Side-chain substitutions in a nanobody against Mini-ribonuclease 3

A glutamate on a helix near the C-terminus of Mini-ribonuclease 3, from Bacillota, marked the site for this series: in the starting model, a nanobody reached it with both an arginine and a tyrosine. Every structure here, and every gain, loss or lack of change in binding, was estimated by computation rather than measured.

The target sequence was: MDTLLKAPCPDMRRMSALDLAFVGDGVYDLLAREYLLQEGPSPVKKLHVRKTALVCCKAQSRALAGLWEGLSQEEREIALRGRNAHVGHVPKNADIADYHGATALEALFGWLYLIGDIDRARELFLLAVEVLG

The starting nanobody was: EVQLVESGGGLVKPGGSLRLSCAASGFTGTLLRMAWFRQAPGKEREFVSAIYGNGYTLYVDSVKGRFTISRDNAKNSLYLQMNSLRAEDTAVYYCAARTKPSEREEKKAYWGQGTLVTVSS

A model of the two together, with the target as the first chain:
């Protein structure tokens, strides 16, 4: 499967973990939005609250922990690059471990999207939802 | 009121097979997904498999290729065919259903009572 713009796959050797997380933030957010709309009509205010509960740093970090044992070695390496990426600024009120966990999960989803593995991204997203319970 | 009743658990040797059933009754409206969870002694309950309204099936990696989830809409029944069973599959297995949530109830999740599966020599 191709990316949405059907652009050539970027040179993954030149992509930083933060580049991957940048893309993955959008990919994960889109999956969450689509998932919530499958539940049928709902007021937009409630959809935003539910989406935030799925994509906030704490939720993403918890989801990654629950997914970990089912990840391949390559997937774990990508996630660790995201977790270990240095950022110039982390909000002072944020739990830094949750922020790093969220970045790890987003890097993984960004990577899956950019290599065109949409089936795996779907699978992992649905598993993440089931982990969050 | 939705009621979920599991059956089919039992004692089986490693490598054996079991088929779990979950009879659903009293449902109103839309079932968003049905699922199997399991809880081994001393462990947290964990997800096993789900089937969603569009027919998509999902499995935790540890059971892929060994377990098959299915649904019979005519009988309102959920099944889990469990093959190549291992000692680590020993657990109480729970049927779960999620319905479309109401405005005041954020979660409309229903759980069965559980059926024990023991995999032992």
């Amino acid at each position: 499967m191709d990316t949405l713009l059907k652009a050539p796959c970027p040179d993954m050797r030149r992509m930083s973990a933060l580049d991957l997380a940048f893309v993955g933030d959008g990919v994960y957010d889109l999956l969450a939005r689509e998932y919530l709309l499958q539940e049928g009509p709902s007021p937009v205010k409630k959809l935003h609250v539910r989406k935030t509960a799925l994509v906030c740093c704490k939720a993403q970090s918890r989801a990654l922990a629950g997914l970990w044992e089912g990840l391949s070695q390559e997937e774990r390496e990508i996630a660790l690059r995201g977790r270990n990426a240095h950022v110039g600024h982390v909000p002072k009120n944020a739990d830094i471990a949750d922020y790093h966990g969220a970045t790890a999960l987003e890097a993984l989803f960004g990577w899956l999207y950019l290599i065109g593995d949409i089936d795996r991204a779907r699978e992992l997203f649905l598993l993440a939802v089931e982990v969050l319970g | 009121e939705v009621q979920l009743v599991e059956s089919g658990g039992g004692l089986v040797k490693p490598g054996g097979s079991l088929r779990l059933s979950c009879a659903a009754s009293g449902f109103t409206g839309t079932l968003l997904r049905m699922a199997w969870f399991r809880q081994a002694p001393g462990k947290e309950r964990e997800f096993v498999s789900a089937i969603y309204g569009n027919g998509y099936t999902l499995y935790v990696d540890s059971v892929k290729g060994r377990f098959t989830i299915s649904r019979d809409n005519a009988k309102n029944s959920l099944y889990l065919q469990m093959n190549s069973l291992r000692a680590e599959d020993t657990a109480v297995y729970y049927c779960a259903a999620r319905t479309k949530p109401s405005e005041r109830e954020e979660k409309k999740a229903y759980w069965g009572q559980g059926t024990l599966v023991t995999v032992s020599s």

Residues were numbered sequentially along each chain, without an antibody scheme. That glutamate, target Glu130, formed a salt bridge with binder Arg33 and a hydrogen bond with binder Tyr52. Beside it, the binder's Phe47, Tyr52, Tyr56 and Leu58 covered the helical face around target Leu126 and Leu127. Each mutant carried one substitution and was compared with the baseline, the best design up to that point.

Leu32→Ile, in CDR1, left predicted affinity about the same. Both side chains rested against target Glu39, so moving the branch point apparently mattered little to this contact. The baseline kept leucine.

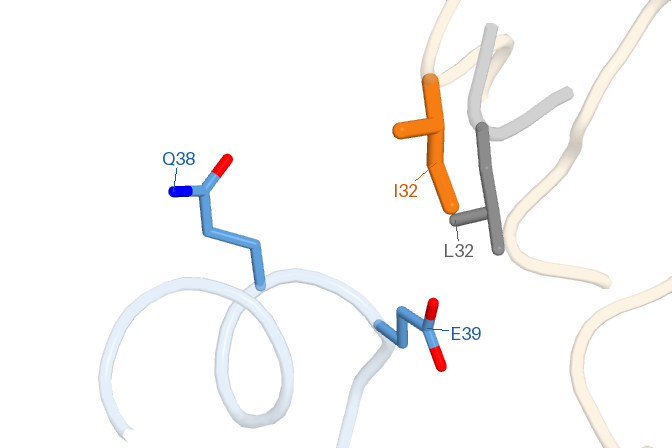
Leu32→Ile is shown beside target Gln38 and Glu39, with the old side chain in gray, the new one in orange and target residues in blue. Here and below, any dashes link polar atoms that lie close in one sampled model; the description keeps to bonds found in a majority of the models.

Arg33→Trp, also in CDR1, was predicted to impair binding severely. Arginine had paired with target Glu130, whereas the mutant could not be placed reliably on the target. A bulky, neutral indole cannot replace that charge pairing, which probably contributed to the loss. Arginine stayed.

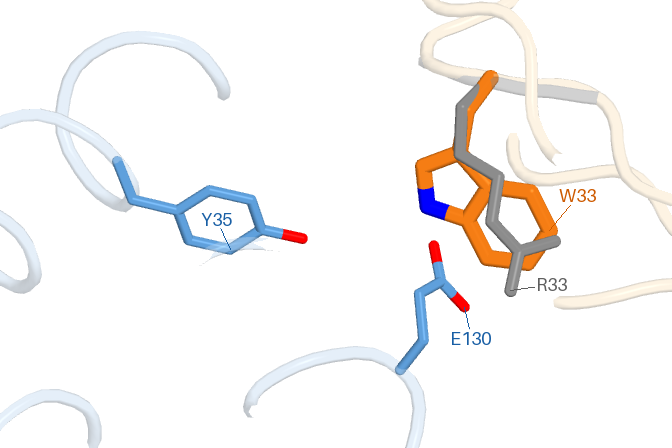
Arg33→Trp is shown with target Tyr35 and Glu130, with the mutant laid onto the earlier design's pose.

Ala109→Asn, in CDR3, was favored by the calculation. Neither residue kept a steady contact with the target, but binder Arg98 gained a salt bridge to target Glu130. The asparagine may have acted indirectly, by changing how the loop sat. This mutant became the baseline.

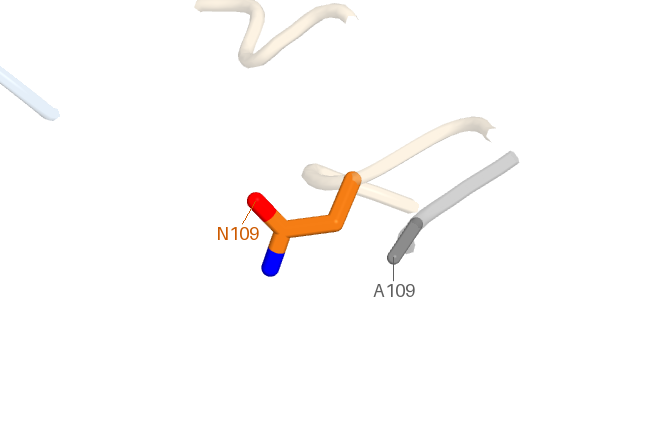
Ala109→Asn is shown, with no target residue close enough to be drawn.

Arg104→Asp, in CDR3, was predicted to improve binding. The arginine had no lasting partner on the target, while the aspartate's backbone formed a hydrogen bond to target Lys46. Elsewhere, binder Asp61 gained a salt bridge with target Arg120, and binder Glu103 settled against target Pro41. Binder Lys100 left target Glu39 and came near the like charge of target Arg50. A more negative loop plausibly suited a surface bearing Lys46 and Arg50, although the aspartate formed no salt bridge itself. Asp104 was carried forward with Asn109.

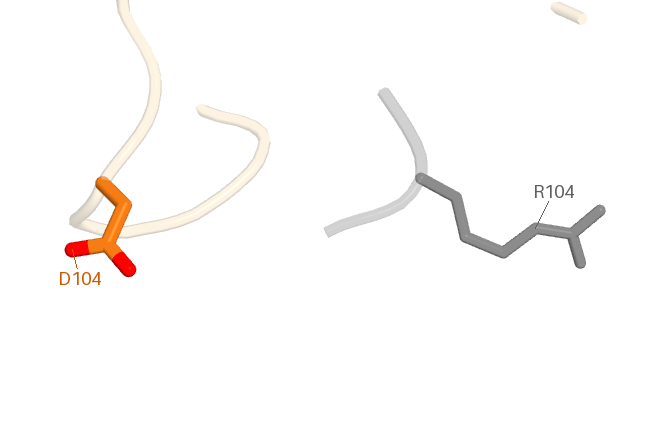
Arg104→Asp is shown with the old binder laid onto the new pose and no target residue near enough to be drawn.

With Arg98→Tyr, at the start of CDR3, predicted affinity was far lower. In this baseline the arginine only grazed target Tyr35, Val129, Glu130 and Gly133. Tyrosine lay against target Glu39 and hydrogen-bonded to target Arg50. Binder Lys100 also gained a hydrogen bond to the backbone of target Pro41, and binder Lys107 met Arg50, while the bridge from binder Asp61 to target Arg120 disappeared. These contacts did not readily explain so large a drop, though losing a positive charge near the target's glutamates may have mattered. Arg98 was retained.

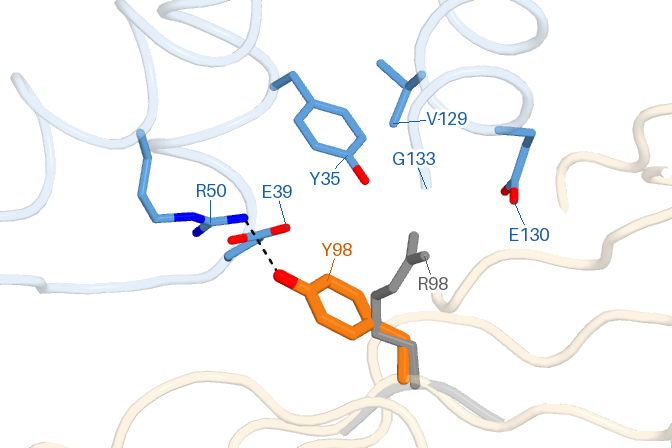
Arg98→Tyr is shown among target Tyr35, Glu39, Arg50, Val129, Glu130 and Gly133.

Ala50→Tyr, in CDR2, was strongly disfavored by the calculation. Alanine had made only glancing contact with target Glu130, and with tyrosine no dependable model of the complex emerged. There was probably too little room for a ring so near that glutamate and its partners. The baseline kept alanine.

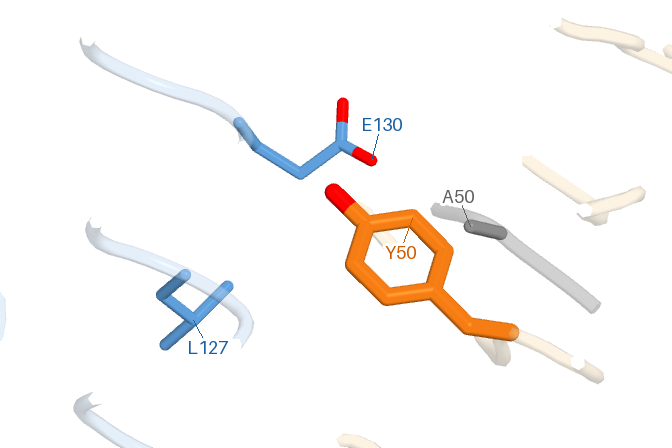
Ala50→Tyr is shown next to target Leu127 and Glu130.

The Leu58→Lys mutant, altered in CDR2, was predicted to bind far worse. Leucine had nestled against target Glu123, Leu126 and Leu127, while the lysine mutant's position on the target was uncertain. Lysine might in principle have paired with Glu123, but the cost of burying a charge against two leucines likely outweighed any such attraction. Leucine remained.

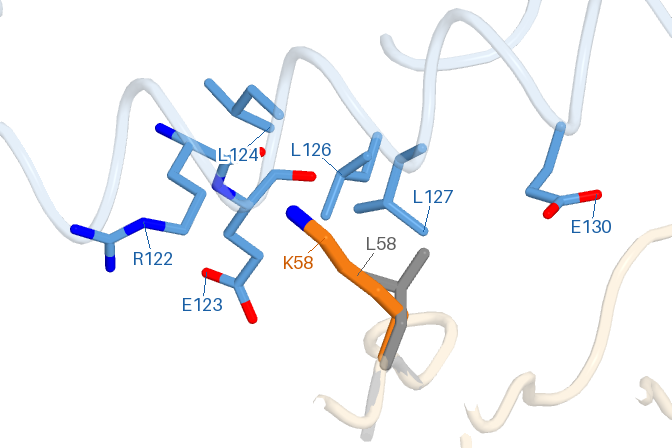
Leu58→Lys is shown laid onto the earlier design's pose, near target residues including Glu123, Leu126 and Leu127.

Lys107→Pro, in CDR3, was expected to enhance affinity. Lysine had lain against target Glu39 and formed a salt bridge with it, whereas proline sat against both Glu39 and target Arg50. Binder Arg98 took over the pairing with Glu39, though this put it near the positive Arg50. Binder Lys100 moved away from Arg50 and hydrogen-bonded to the backbone of target Pro41. The compact, uncharged ring may have fitted between the two oppositely charged target residues while restraining the loop. Pro107 joined the baseline.

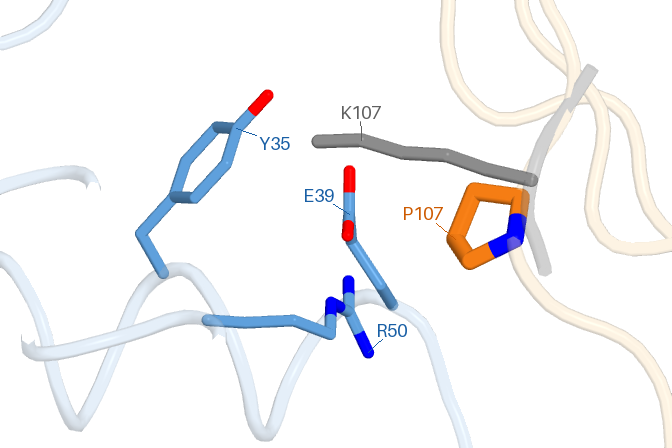
Lys107→Pro is shown with target Tyr35, Glu39 and Arg50.

Pro107→Trp was expected to reduce affinity. Tryptophan still touched target Glu39 and added a hydrogen bond to its backbone, and binder Leu32 reached target Gln38. However, proline's contact with target Arg50 was gone, as were the salt bridge from binder Glu106 to Arg50 and the bond from binder Lys100 to target Pro41. The larger residue seemed to make its own contacts at its neighbors' expense, and proline was kept.

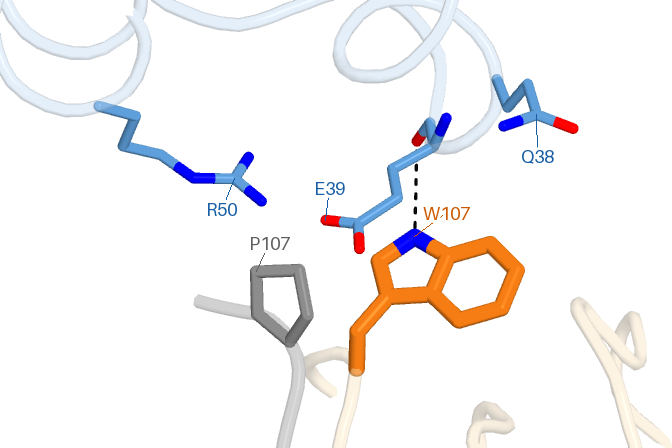
Pro107→Trp is shown beside target Gln38, Glu39 and Arg50.

Pro101→Leu, in CDR3, was neutral in the calculation. Neither residue engaged the target consistently, which suggested that the loop did not depend on a proline at this position. The baseline was unchanged.

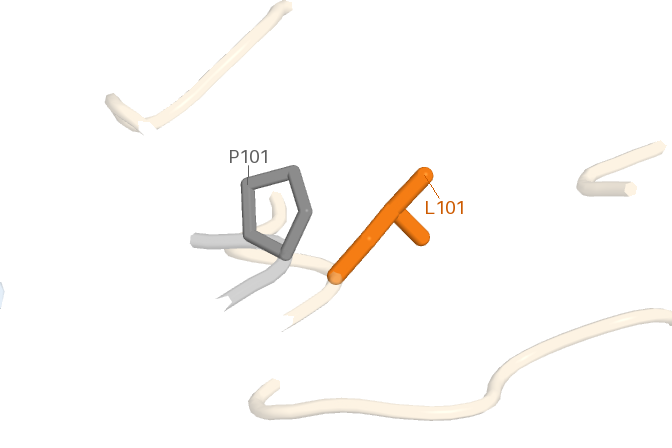
Pro101→Leu is shown, with no target residue within drawing distance.

The Glu103→Tyr mutant, also in CDR3, was predicted to bind about as well as the baseline. Glutamate had touched target Pro41, and tyrosine extended along that loop to Ser42 and Pro43. Hydrogen bonds appeared from binder Lys100 to target Ser42 and from the backbone of binder Asp104 to target Lys46, but binder Pro107 lost touch with target Glu39. The wider footprint brought no clear predicted benefit, so glutamate stayed.

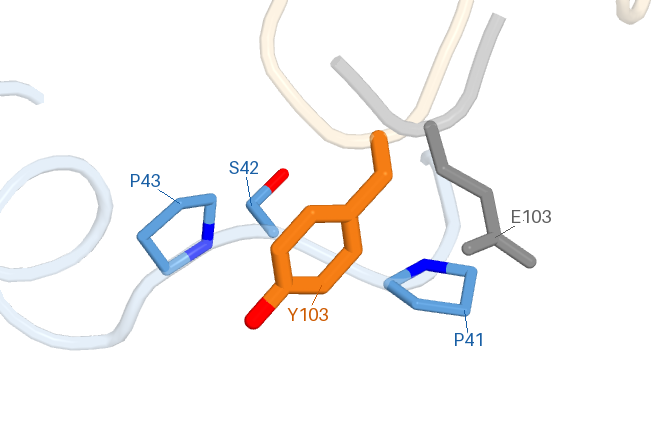
Glu103→Tyr is shown along target Pro41, Ser42 and Pro43.

Glu106→Asp, in CDR3, made little difference to predicted affinity. Glutamate had formed a salt bridge with target Arg50, and the shorter aspartate paired with target Lys46 instead, while binder Pro107 slipped off target Glu39. One charge pair apparently stood in for the other. The substitution was not adopted.

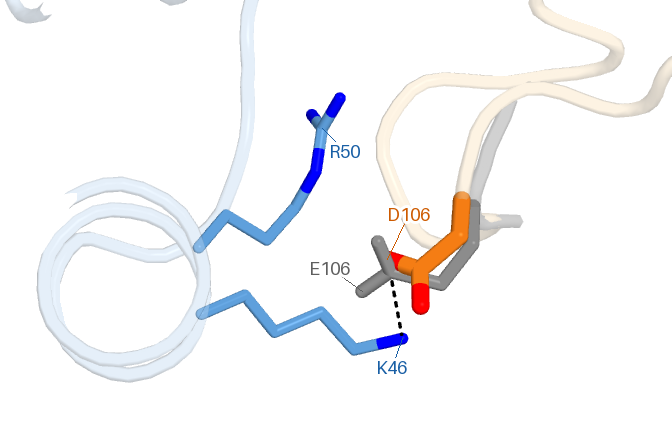
Glu106→Asp is shown with target Lys46 and Arg50.

Tyr52→Ala, in CDR2, was predicted to impair binding greatly. Tyrosine had leaned on target Leu126 and hydrogen-bonded to target Glu130, and alanine held neither contact. The binder's CDR3 also shifted: Lys100 and Pro101 replaced Pro107 against target Glu39, Lys100 lost its bond to target Pro41, and Arg98 moved away from target Arg50. The likeliest cause was the loss of the ring and its hydroxyl, whose contributions this mutant could not separate. Tyrosine was retained.

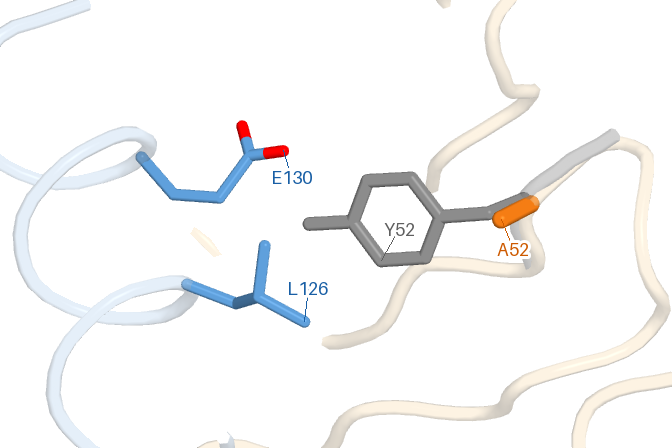
Tyr52→Ala is shown next to target Leu126 and Glu130.

Leu58→Lys, now tried on the baseline containing Pro107, was heavily disfavored by the calculation. Leucine's contacts with target Glu123, Leu126 and Leu127 again gave way to a complex that could not be modelled with confidence. The change in CDR3 evidently had not made a charge acceptable here, and leucine stayed.

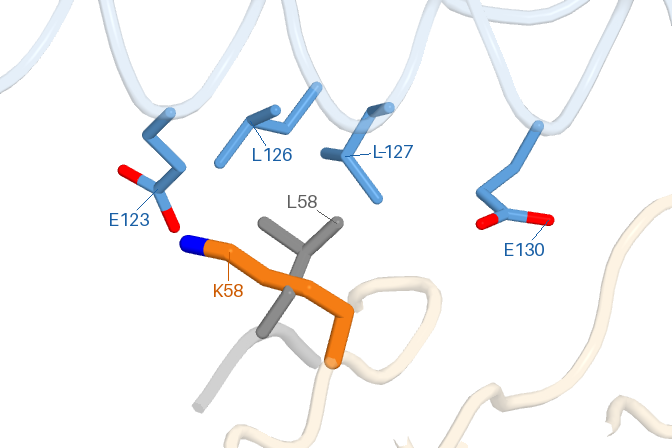
Leu58→Lys is shown with target Glu123, Leu126, Leu127 and Glu130.

Leu31→Ile, in CDR1, was expected to leave affinity essentially unchanged. Neither isomer had a persistent contact with the target, consistent with a conservative change outside the interface. The baseline kept leucine.

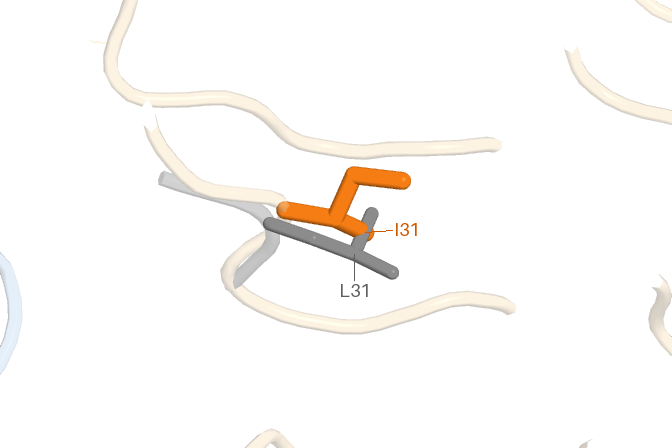
Leu31→Ile is shown, with no target residue near enough to appear.

After Lys100→Ser, in CDR3, predicted affinity was about level with the baseline. Lysine had hydrogen-bonded to the backbone of target Pro41, and serine bonded to the backbone of target Glu39 instead. Binder Glu106 lost its salt bridge with target Arg50. A short polar side chain seemed to serve about as well as a long charged one, and lysine remained.

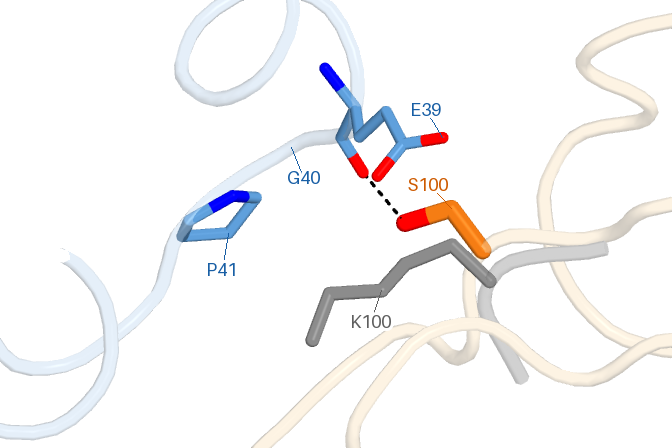
Lys100→Ser is shown beside target Glu39, Gly40 and Pro41.

The best design overall carried Arg104→Asp + Lys107→Pro + Ala109→Asn, all in CDR3. It was predicted to bind far better than the starting nanobody, and its interface was modelled with confidence.

Its sequence was: EVQLVESGGGLVKPGGSLRLSCAASGFTGTLLRMAWFRQAPGKEREFVSAIYGNGYTLYVDSVKGRFTISRDNAKNSLYLQMNSLRAEDTAVYYCAARTKPSEDEEPKNYWGQGTLVTVSS

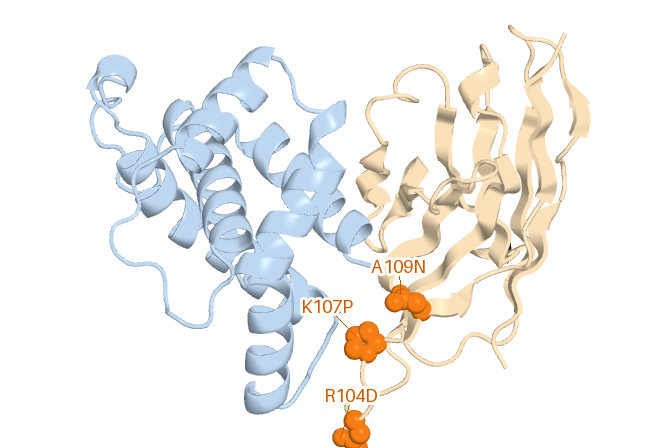
The whole final complex is shown with the target in pale blue, the binder in pale orange and the side chains that differ from the start as orange spheres.

Taken together, the predictions favored a binder that covered target Leu126 and Leu127 with hydrophobic side chains while giving target Glu130 polar partners. On the binder, that meant a positive arginine at 33, a hydrogen-bonding aromatic at 52, a nonpolar leucine at 58 and a small residue at 50. Binder Phe47 and Tyr56 completed the patch, and binder Lys64 paired with target Glu123, though these were never varied.

Toward target Glu39, Pro41 and Arg50, the predictions favored a CDR3 with arginine at 98 and proline at 107. They also favored aspartate at 104 and asparagine at 109, presumably through loop charge or shape, since neither held a steady target contact in the final model. Binder positions 31, 32, 100, 101, 103 and 106 each tolerated the one alternative tried. The changes to avoid, by these calculations, were large aromatics at 33, 50, 98 or 107, a positive charge at 58, and trimming away the side chain of Tyr52.